User: An arginine on the lineage-specific thermal regulator protein from Collinsella meets both a tryptophan and a glutamate of an 80-residue minibinder. What does the rest of the interface look like?

Target sequence: MTPSQMLKGVLEGCVLALIGRGETYGYELVGALAACGLPGIAEGTLYPLLMRLEKKGFIASVYRESEVGPRRKYYRITEAGAEEVASFAEEFANLSIVVERALGASQADASNAPEAPGVNDRSEMEGHHA

Starting binder: NKKKKEEEEDEDGDWSAAENAALEKIQQMLLEQMLAEANRRTGISEEEVEAMSEEAKEARKMLALLLGFVMLAKAVLGLA

The predicted pose of the binder on its target:
Amino acid sequence: MTPSQMLKGVLEGCVLALIGRGETYGYELVGALAACGLPGIAEGTLYPLLMRLEKKGFIASVYRESEVGPRRKYYRITEAGAEEVASFAEEFANLSIVVERALGASQADASNAPEAPGVNDRSEMEGHHA
Amino acid sequence: NKKKKEEEEDEDGDWSAAENAALEKIQQMLLEQMLAEANRRTGISEEEVEAMSEEAKEARKMLALLLGFVMLAKAVLGLA
Repeated sequence: MTPSQMLKGVLEGCVLALIGRGETYGYELVGALAACGLPGIAEGTLYPLLMRLEKKGFIASVYRESEVGPRRKYYRITEAGAEEVASFAEEFANLSIVVERALGASQADASNAPEAPGVNDRSEMEGHHA
Repeated sequence: NKKKKEEEEDEDGDWSAAENAALEKIQQMLLEQMLAEANRRTGISEEEVEAMSEEAKEARKMLALLLGFVMLAKAVLGLA
């Protein structure tokens, strides 16, 4: 599996999982991505991915009429999509543990437990053995 | 109808050109965020990054993307 193929699967899975939280529409989905740490995505950037998910049968779209505003295209997850999210979540939970141990442990330790004194030699490296 | 969009080809790993373009934009945005965060935490300068070998630069980008996607997926899925 190449890194590029892995990233495609992860991104597709993330967008699908957001829709799985409940029926939504493009603008709201952009806000959800921003809340999850990826701000600044335009709705137009998401549309090809949404169309792909719909073509694969993982989501379905409906138009809802508004008494005041224009109709909006809403997306909802299908049963097949929900199964895909569950599979994605299981596979990714294992990957996240491995990645965090390799990279996040160093960075997380630096940000999570700043050594105010920096006094001890390397014995603060208890995680060095553990 | 000029029937450009009816080709529906999946040659590039089942992904159309428009789908790949969307993916690239999102990946680039995430990559930029993660690299900026990494630079802040390590104190590495842009000159130091520029001086890295091409292999080191590529590995750094790949690790940043992996970490970024892990963090994004955890936030999306509600994992700790």

Reply: That arginine, target Arg52, lies against binder Trp15 and forms a salt bridge with binder Glu19. The binder's first helix runs past target Pro48, Thr45 and Leu11, while its third helix covers a largely nonpolar surface around target Cys14, Cys36 and Phe92. All structures and binding effects here are computed, with no experimental test behind them.

User: What happens to the binder with glutamate in place of Trp15 and tyrosine in place of both Leu66 and Leu77?

Reply: This variant heavily underperforms the start in silico and has no reliable pose. Trp15 originally touches target Lys8, Glu12, Leu49 and Arg52, Leu66 meets target Met6, and Leu77 meets target Phe88 and Ala89. Losing the broad indole ring may hurt, but so may either tyrosine.

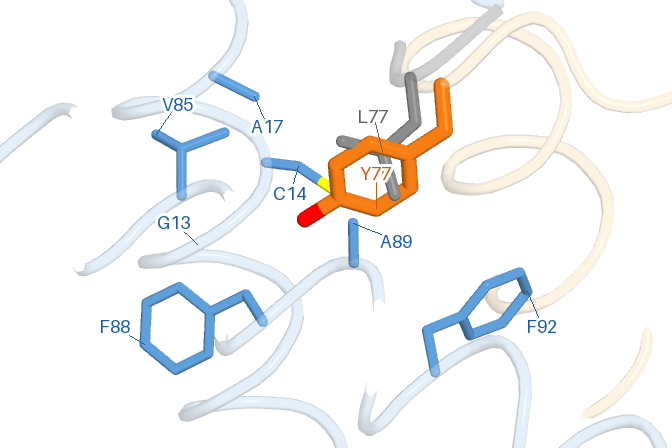
Tyrosine (orange) in place of Leu77 (gray), with target residues including Phe88, Ala89 and Phe92 in blue. Each close-up shows one of several predicted models, with close polar atoms joined by dashes; the text follows the consensus of the predictions, so the two can differ.

User: And lysine in place of Ala36, glutamine in place of Met62, and proline in place of Leu66 and Ala73?

Reply: It underperforms in silico. Pro66 reaches target Val99 and Pro73 adds target Val10, Cys14 and Phe88, while position 62 loses target Pro3. Prolines lack the backbone hydrogen a helix uses, so strain in the third helix may outweigh the added packing.

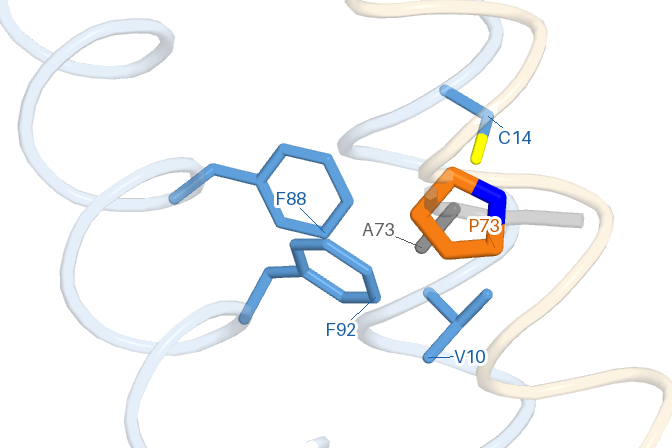
Proline in place of Ala73, beside target Val10, Cys14, Phe88 and Phe92.

User: What about glutamate in place of Asp14, isoleucine in place of Gln33, tryptophan in place of Leu63 and phenylalanine in place of Ala75?

Reply: In silico, it roughly matches the start. Glu14 gains a backbone hydrogen bond to target Arg52, while positions 33 and 75 lose hydrogen bonds to target Gly37 and Arg21, respectively. The gains and losses may cancel.

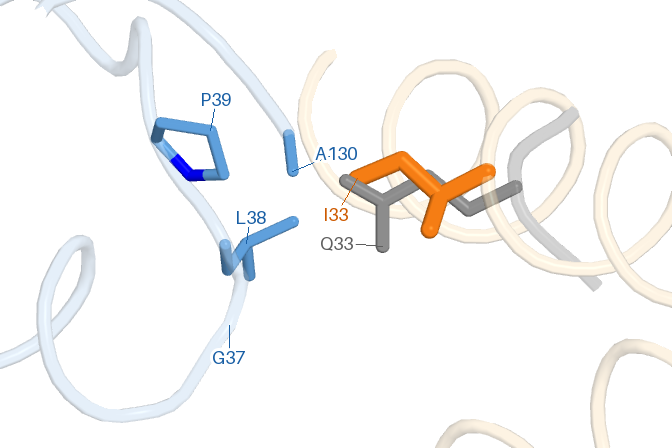
Isoleucine in place of Gln33, near target Gly37, Leu38 and Pro39.

User: Phenylalanine in place of Leu72 and leucine in place of Val76?

Reply: The pair underperforms in silico. The pose shifts, position 72 loses target Cys14, and position 76 loses target Ala17 and its backbone hydrogen bond to target Arg21. This end of the third helix seems to have little room for extra bulk.

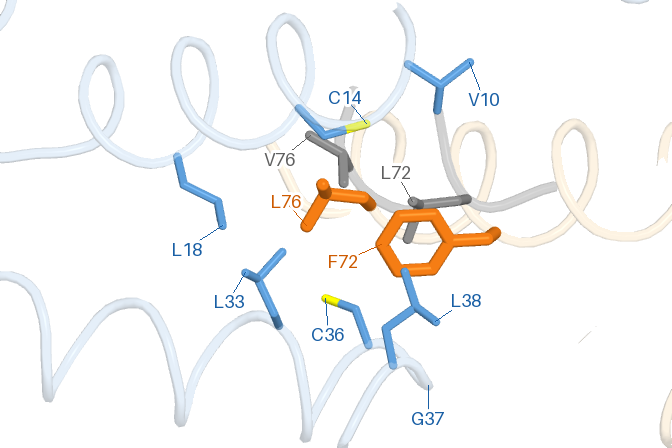
Leucine in place of Val76 and phenylalanine in place of Leu72, near target Cys14, Leu18 and Cys36.

User: Leucine in place of Glu8 and proline in place of Leu23?

Reply: This underperforms in silico, with no dependable placement on the target. Loop residue Glu8 only grazes target Lys55, whereas Leu23 rests on target Lys8 and Leu11, so proline disrupting the first helix is the likelier cause.

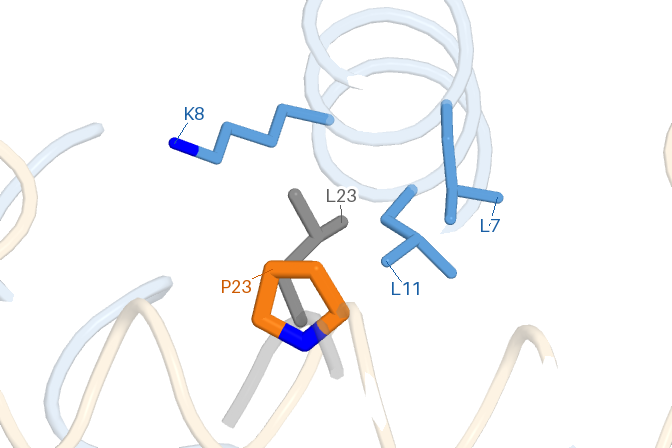
Proline in place of Leu23, near target Leu7, Lys8 and Leu11.

User: How about glutamate in place of Lys25, methionine in place of Arg41 and Ile44, and alanine in place of Ser53?

Reply: Performance in silico is essentially unchanged, so the start is retained. Position 25 stays against target Thr45 and adds a hydrogen bond to it. The other new side chains make no lasting target contact.

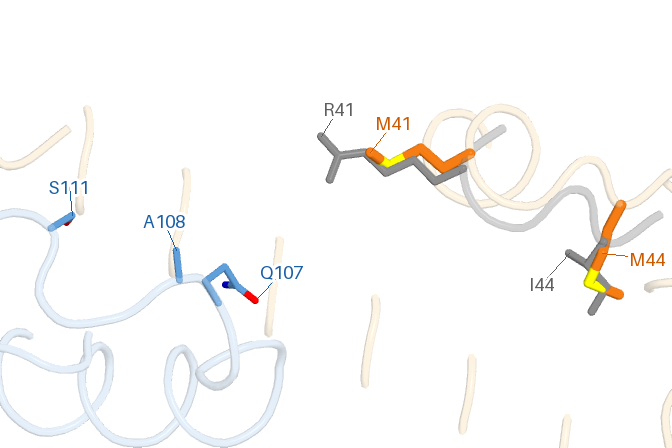
Methionine in place of Arg41 and Ile44, with target Gln107, Ala108 and Ser111.

User: Lysine in place of Gln27 and methionine in place of Leu67?

Reply: This variant outperforms the start in silico and becomes the best design so far. In the first helix, Lys27 touches target Leu7 just as glutamine does. In the third, Met67 has no persistent contact, where leucine brushes target Val99 and Gln107. The contacts do not explain the gain.

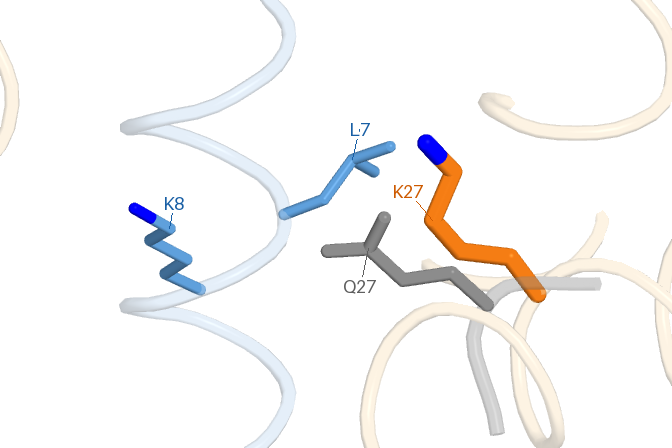
Lysine in place of Gln27, beside target Leu7 and Lys8.

User: On that design, what about asparagine in place of Glu7, leucine in place of Lys74 and alanine in place of Val76?

Reply: It outperforms in silico, and all three mutations carry forward. Ala76 gives up target Ala17 and Cys36 but keeps target Cys14, Leu18 and the backbone hydrogen bond to target Arg21. Position 74 leaves target Phe92, and Asn7 stays off the interface. The pose shifts, perhaps because alanine lets the helix settle differently, though no mutation is isolated.

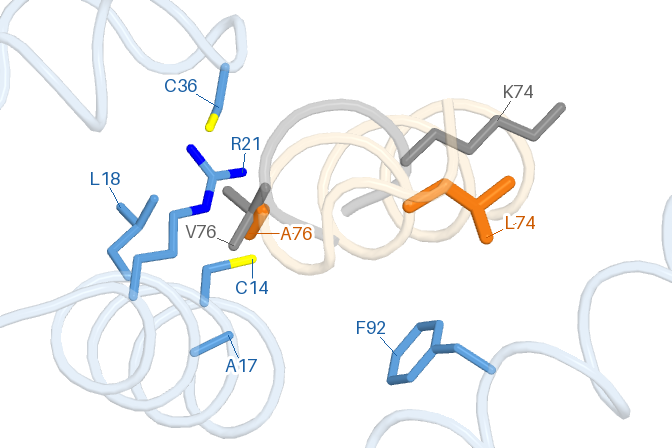
Alanine in place of Val76 and leucine in place of Lys74, near target Cys14, Leu18, Arg21 and Phe92.

User: Glutamate in place of Asp10, lysine in place of Glu19 and Ala51, and phenylalanine in place of Leu77?

Reply: In silico it underperforms by a wide margin, and no trustworthy pose emerges. Lys19 puts a positive charge where glutamate pairs with target Arg52, which could repel it. Phe77 might also crowd target Phe88 and Ala89, where leucine fits.

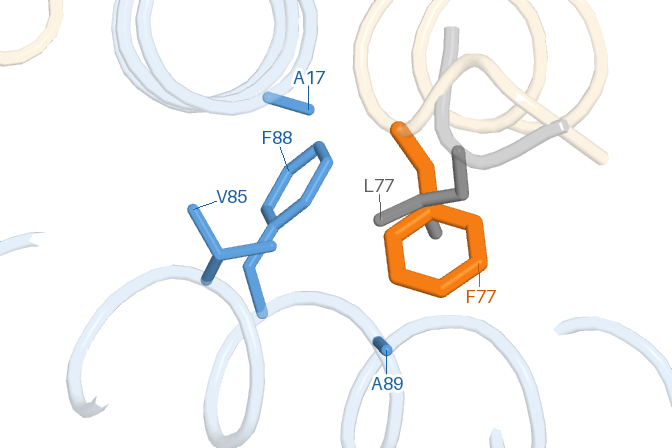
Phenylalanine in place of Leu77, overlaid on the earlier pose near target Val85, Phe88 and Ala89.

User: Tyrosine in place of Trp15, tryptophan in place of Ile26 and valine in place of Ser53?

Reply: This greatly underperforms in silico, leaving the pose uncertain. In the best design so far, Trp15 lies against target Lys8 and Arg52, and Ile26 against target Leu7 and Ile41. A smaller ring at 15 or a much larger side chain at 26 could spoil that fit.

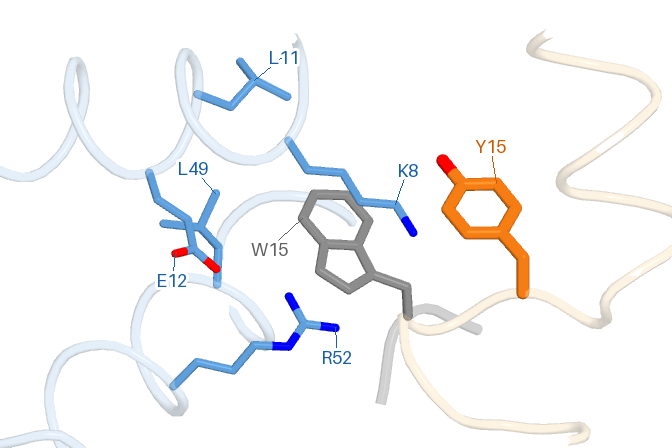
Tyrosine in place of Trp15, overlaid on the earlier pose near target Lys8, Glu12 and Arg52.

User: Aspartate in place of Glu11 and valine in place of Ala76?

Reply: The variant underperforms sharply in silico. Valine regains target Ala17 and Cys36, while loop position 11 has no stable contact either way. That suggests alanine suits position 76 better despite touching less, although the loop mutation could contribute.

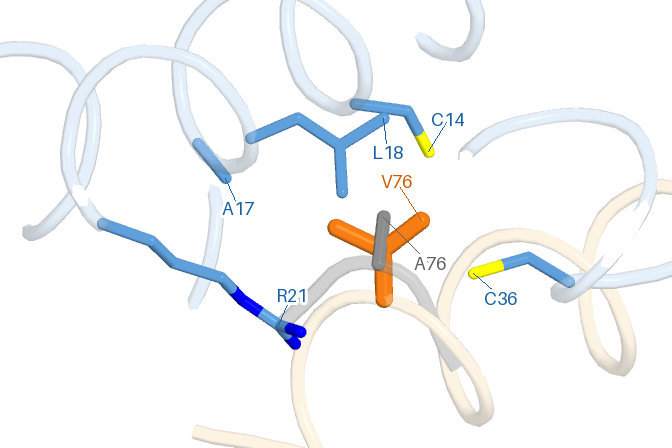
Valine in place of Ala76, among target Cys14, Ala17, Leu18, Arg21 and Cys36.

User: Alanine in place of Lys3 and glutamate in place of Lys61?

Reply: It is about level with the best design so far in silico and is not kept. Neither position holds a target contact before or after.

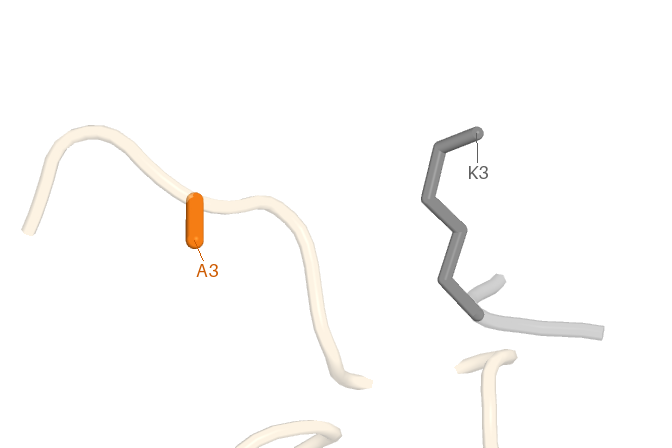
Alanine in place of Lys3, with the old binder overlaid on the new pose and no target residue nearby.

User: What of leucine in place of Ile26, lysine in place of Ala75, proline in place of Ala76 and alanine in place of Leu77?

Reply: Together they severely underperform in silico. Positions 75 and 76 lose their backbone hydrogen bonds to target Arg21, Ala77 no longer reaches target Phe88 and Ala89, and Leu26 trades target Ile41 for Leu38. The end of the third helix probably loses its anchoring.

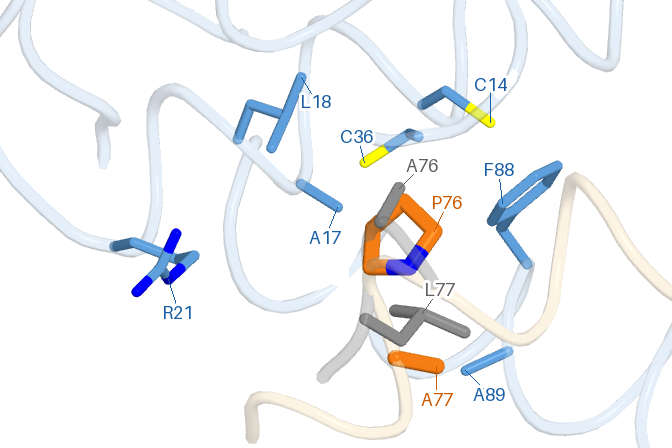
Proline in place of Ala76 and alanine in place of Leu77, near target Cys14, Arg21 and Phe88.

User: And glutamate in place of Asp14, tyrosine in place of Leu23, alanine in place of Gln28 and isoleucine in place of Leu63?

Reply: This set outperforms in silico and becomes the best design so far. Tyr23 keeps target Leu7 and Lys8 and exchanges target Ser4 for Leu11. The pose shifts, returning binder Trp15 to target Glu12 and binder Ala18 to target Pro48. Glu14 retains the backbone hydrogen bond to target Arg52, Ile63 leaves target Ala102 and Leu103, and Ala28 has no regular partner. The aromatic ring may seat the first helix better, but the credit belongs to the set.

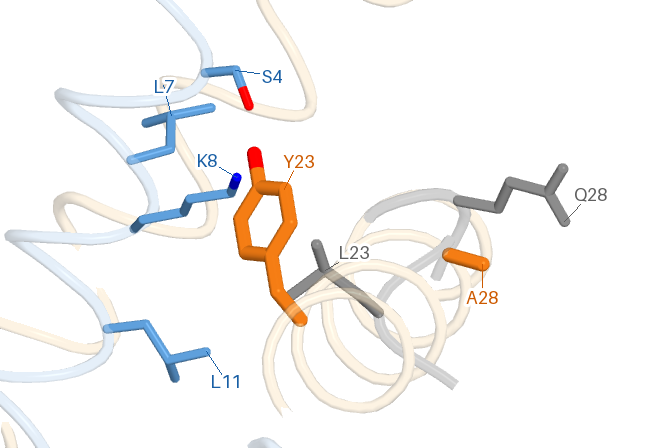
Tyrosine in place of Leu23 and alanine in place of Gln28, with target Ser4, Leu7, Lys8 and Leu11.

User: Glutamate in place of Trp15, tyrosine in place of Glu19, isoleucine in place of Ala22 and phenylalanine in place of Lys25?

Reply: It underperforms drastically in silico, without a convincing pose. The indole and the salt bridge at target Arg52 are both removed, and Glu15 may repel target Glu12. Isoleucine could also crowd target Thr45, Pro48 and Leu49, where alanine nestles.

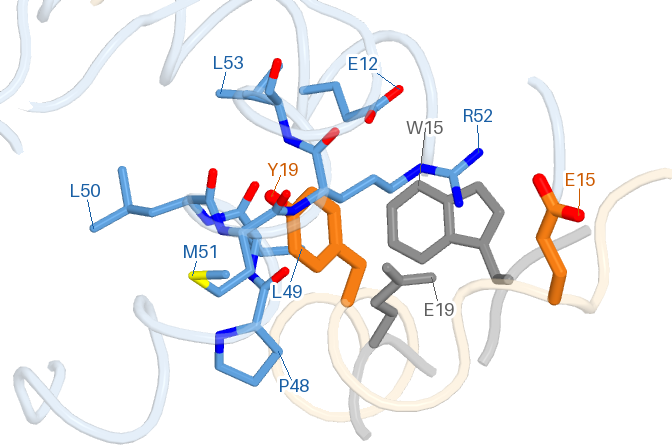
Tyrosine in place of Glu19 and glutamate in place of Trp15, overlaid on the earlier pose near target Glu12, Pro48 and Arg52.

User: Tyrosine in place of Trp15 and Leu72, alanine in place of Glu19, and phenylalanine in place of Ile26?

Reply: Again the variant greatly underperforms in silico and cannot be placed reliably. Alanine cannot form the salt bridge to target Arg52. Tyr72 brings bulk and a hydroxyl where leucine meets target Cys14, Cys36 and Leu38. Any of the four mutations could contribute.

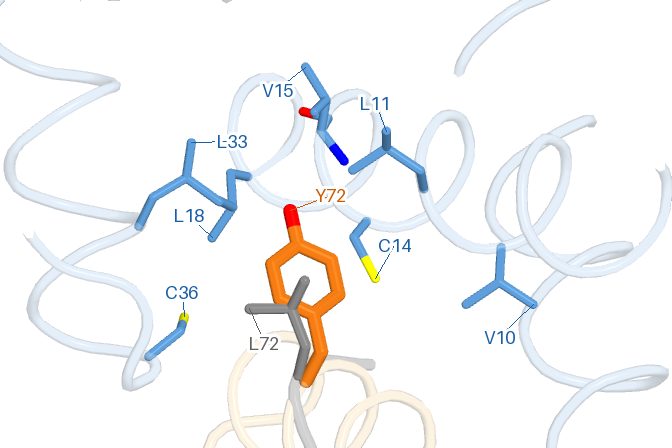
Tyrosine in place of Leu72, overlaid on the earlier pose near target Cys14, Leu33 and Cys36.

User: Threonine in place of Ile26 and isoleucine in place of Leu74?

Reply: In silico, this one underperforms. Thr26 keeps target Leu11 but loses target Ile41 and Thr45, and position 74 loses target Phe92, which leucine touches in the current pose. Threonine may be too small and polar for its patch.

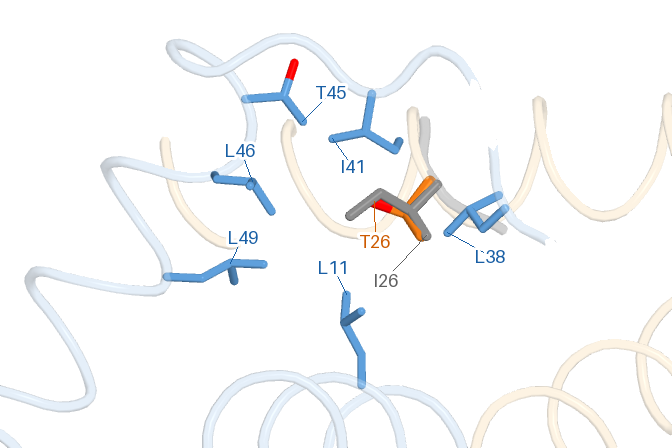
Threonine in place of Ile26, near target Leu11, Ile41 and Thr45.

User: Leucine in place of Tyr23, lysine in place of Leu74 and valine in place of Ala76?

Reply: Restoring these starting residues underperforms in silico. Leu23 loses target Leu11, Lys74 still touches target Phe92, and Val76 adds target Ala17 and Cys36. This fits a preference for tyrosine at 23 and alanine at 76, without separating their effects.

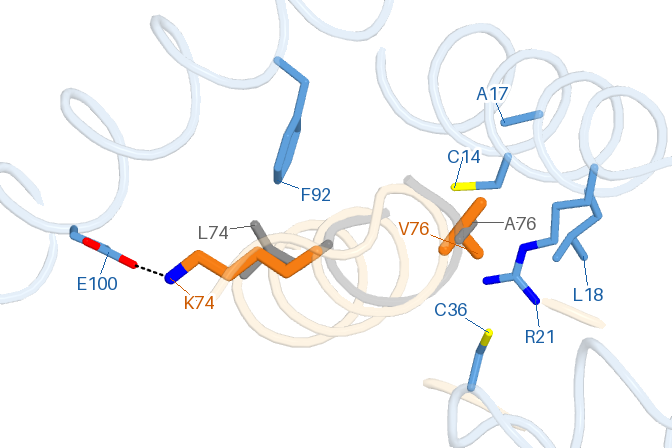
Valine in place of Ala76 and lysine in place of Leu74, near target Ala17, Cys36 and Phe92.

User: Tyrosine in place of Trp15 and asparagine in place of Val70?

Reply: The variant underperforms in silico. Tyr15 keeps target Lys8 and Arg52 and hydrogen-bonds to target Glu12, but loses target Leu49. Asn70 sets a polar amide against target Phe92, where valine offers a nonpolar surface. The new hydrogen bonding apparently does not compensate.

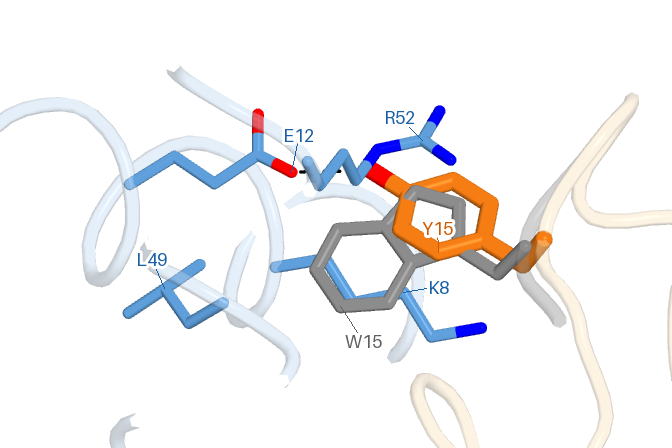
Tyrosine in place of Trp15, among target Lys8, Glu12, Leu49 and Arg52.

User: Which design is best overall, and what does this target want?

Reply: The best is the variant that introduces Tyr23, along with Glu14, Ala28 and Ile63, and inherits Asn7, Lys27, Met67, Leu74 and Ala76. It far outperforms the start in silico, with a confidently predicted interface.

Its sequence: NKKKKENEEDEDGEWSAAENAAYEKIKAMLLEQMLAEANRRTGISEEEVEAMSEEAKEARKMIALLMGFVMLALAALGLA

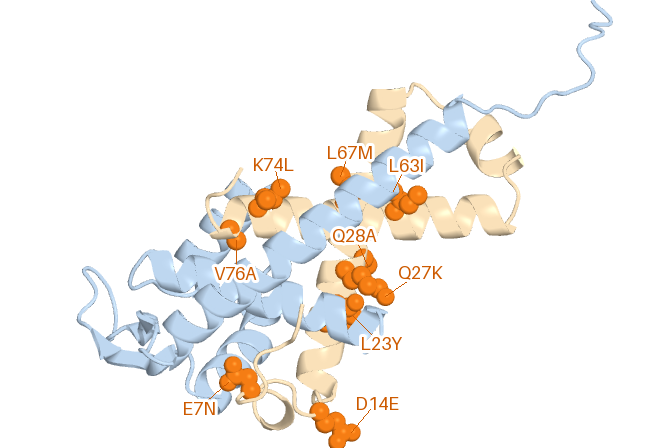
The final complex, with the target pale blue, the binder pale orange and side chains that differ from the start as orange spheres.

Because the mutations come in groups, preferences at single positions are inferences. Around target Arg52, the predictions favor a broad tryptophan ring at binder position 15 and a glutamate at 19 for the salt bridge. Along the first helix, they favor a small residue at 22, tyrosine at 23 across target Leu7, Lys8 and Leu11, and isoleucine at 26 against target Leu11 and Ile41.

In the third helix, the favored design keeps Phe69 on target Leu7, Val10 and Leu11, with aliphatic side chains at 70 and 74 against target Phe92. Leucine suits position 72 by target Cys14 and Cys36, and position 77 by target Phe88. Alanines at 75 and 76 offer their backbone to target Arg21.

The predictions argue against prolines in the contacting helices, loss of the negative charge at 19, extra bulk at 72 or 76, aromatic rings at 26 or 77, and polar side chains at 26 or 70. Added contacts alone are a poor guide here, since side-chain size and an intact helix appear to matter more.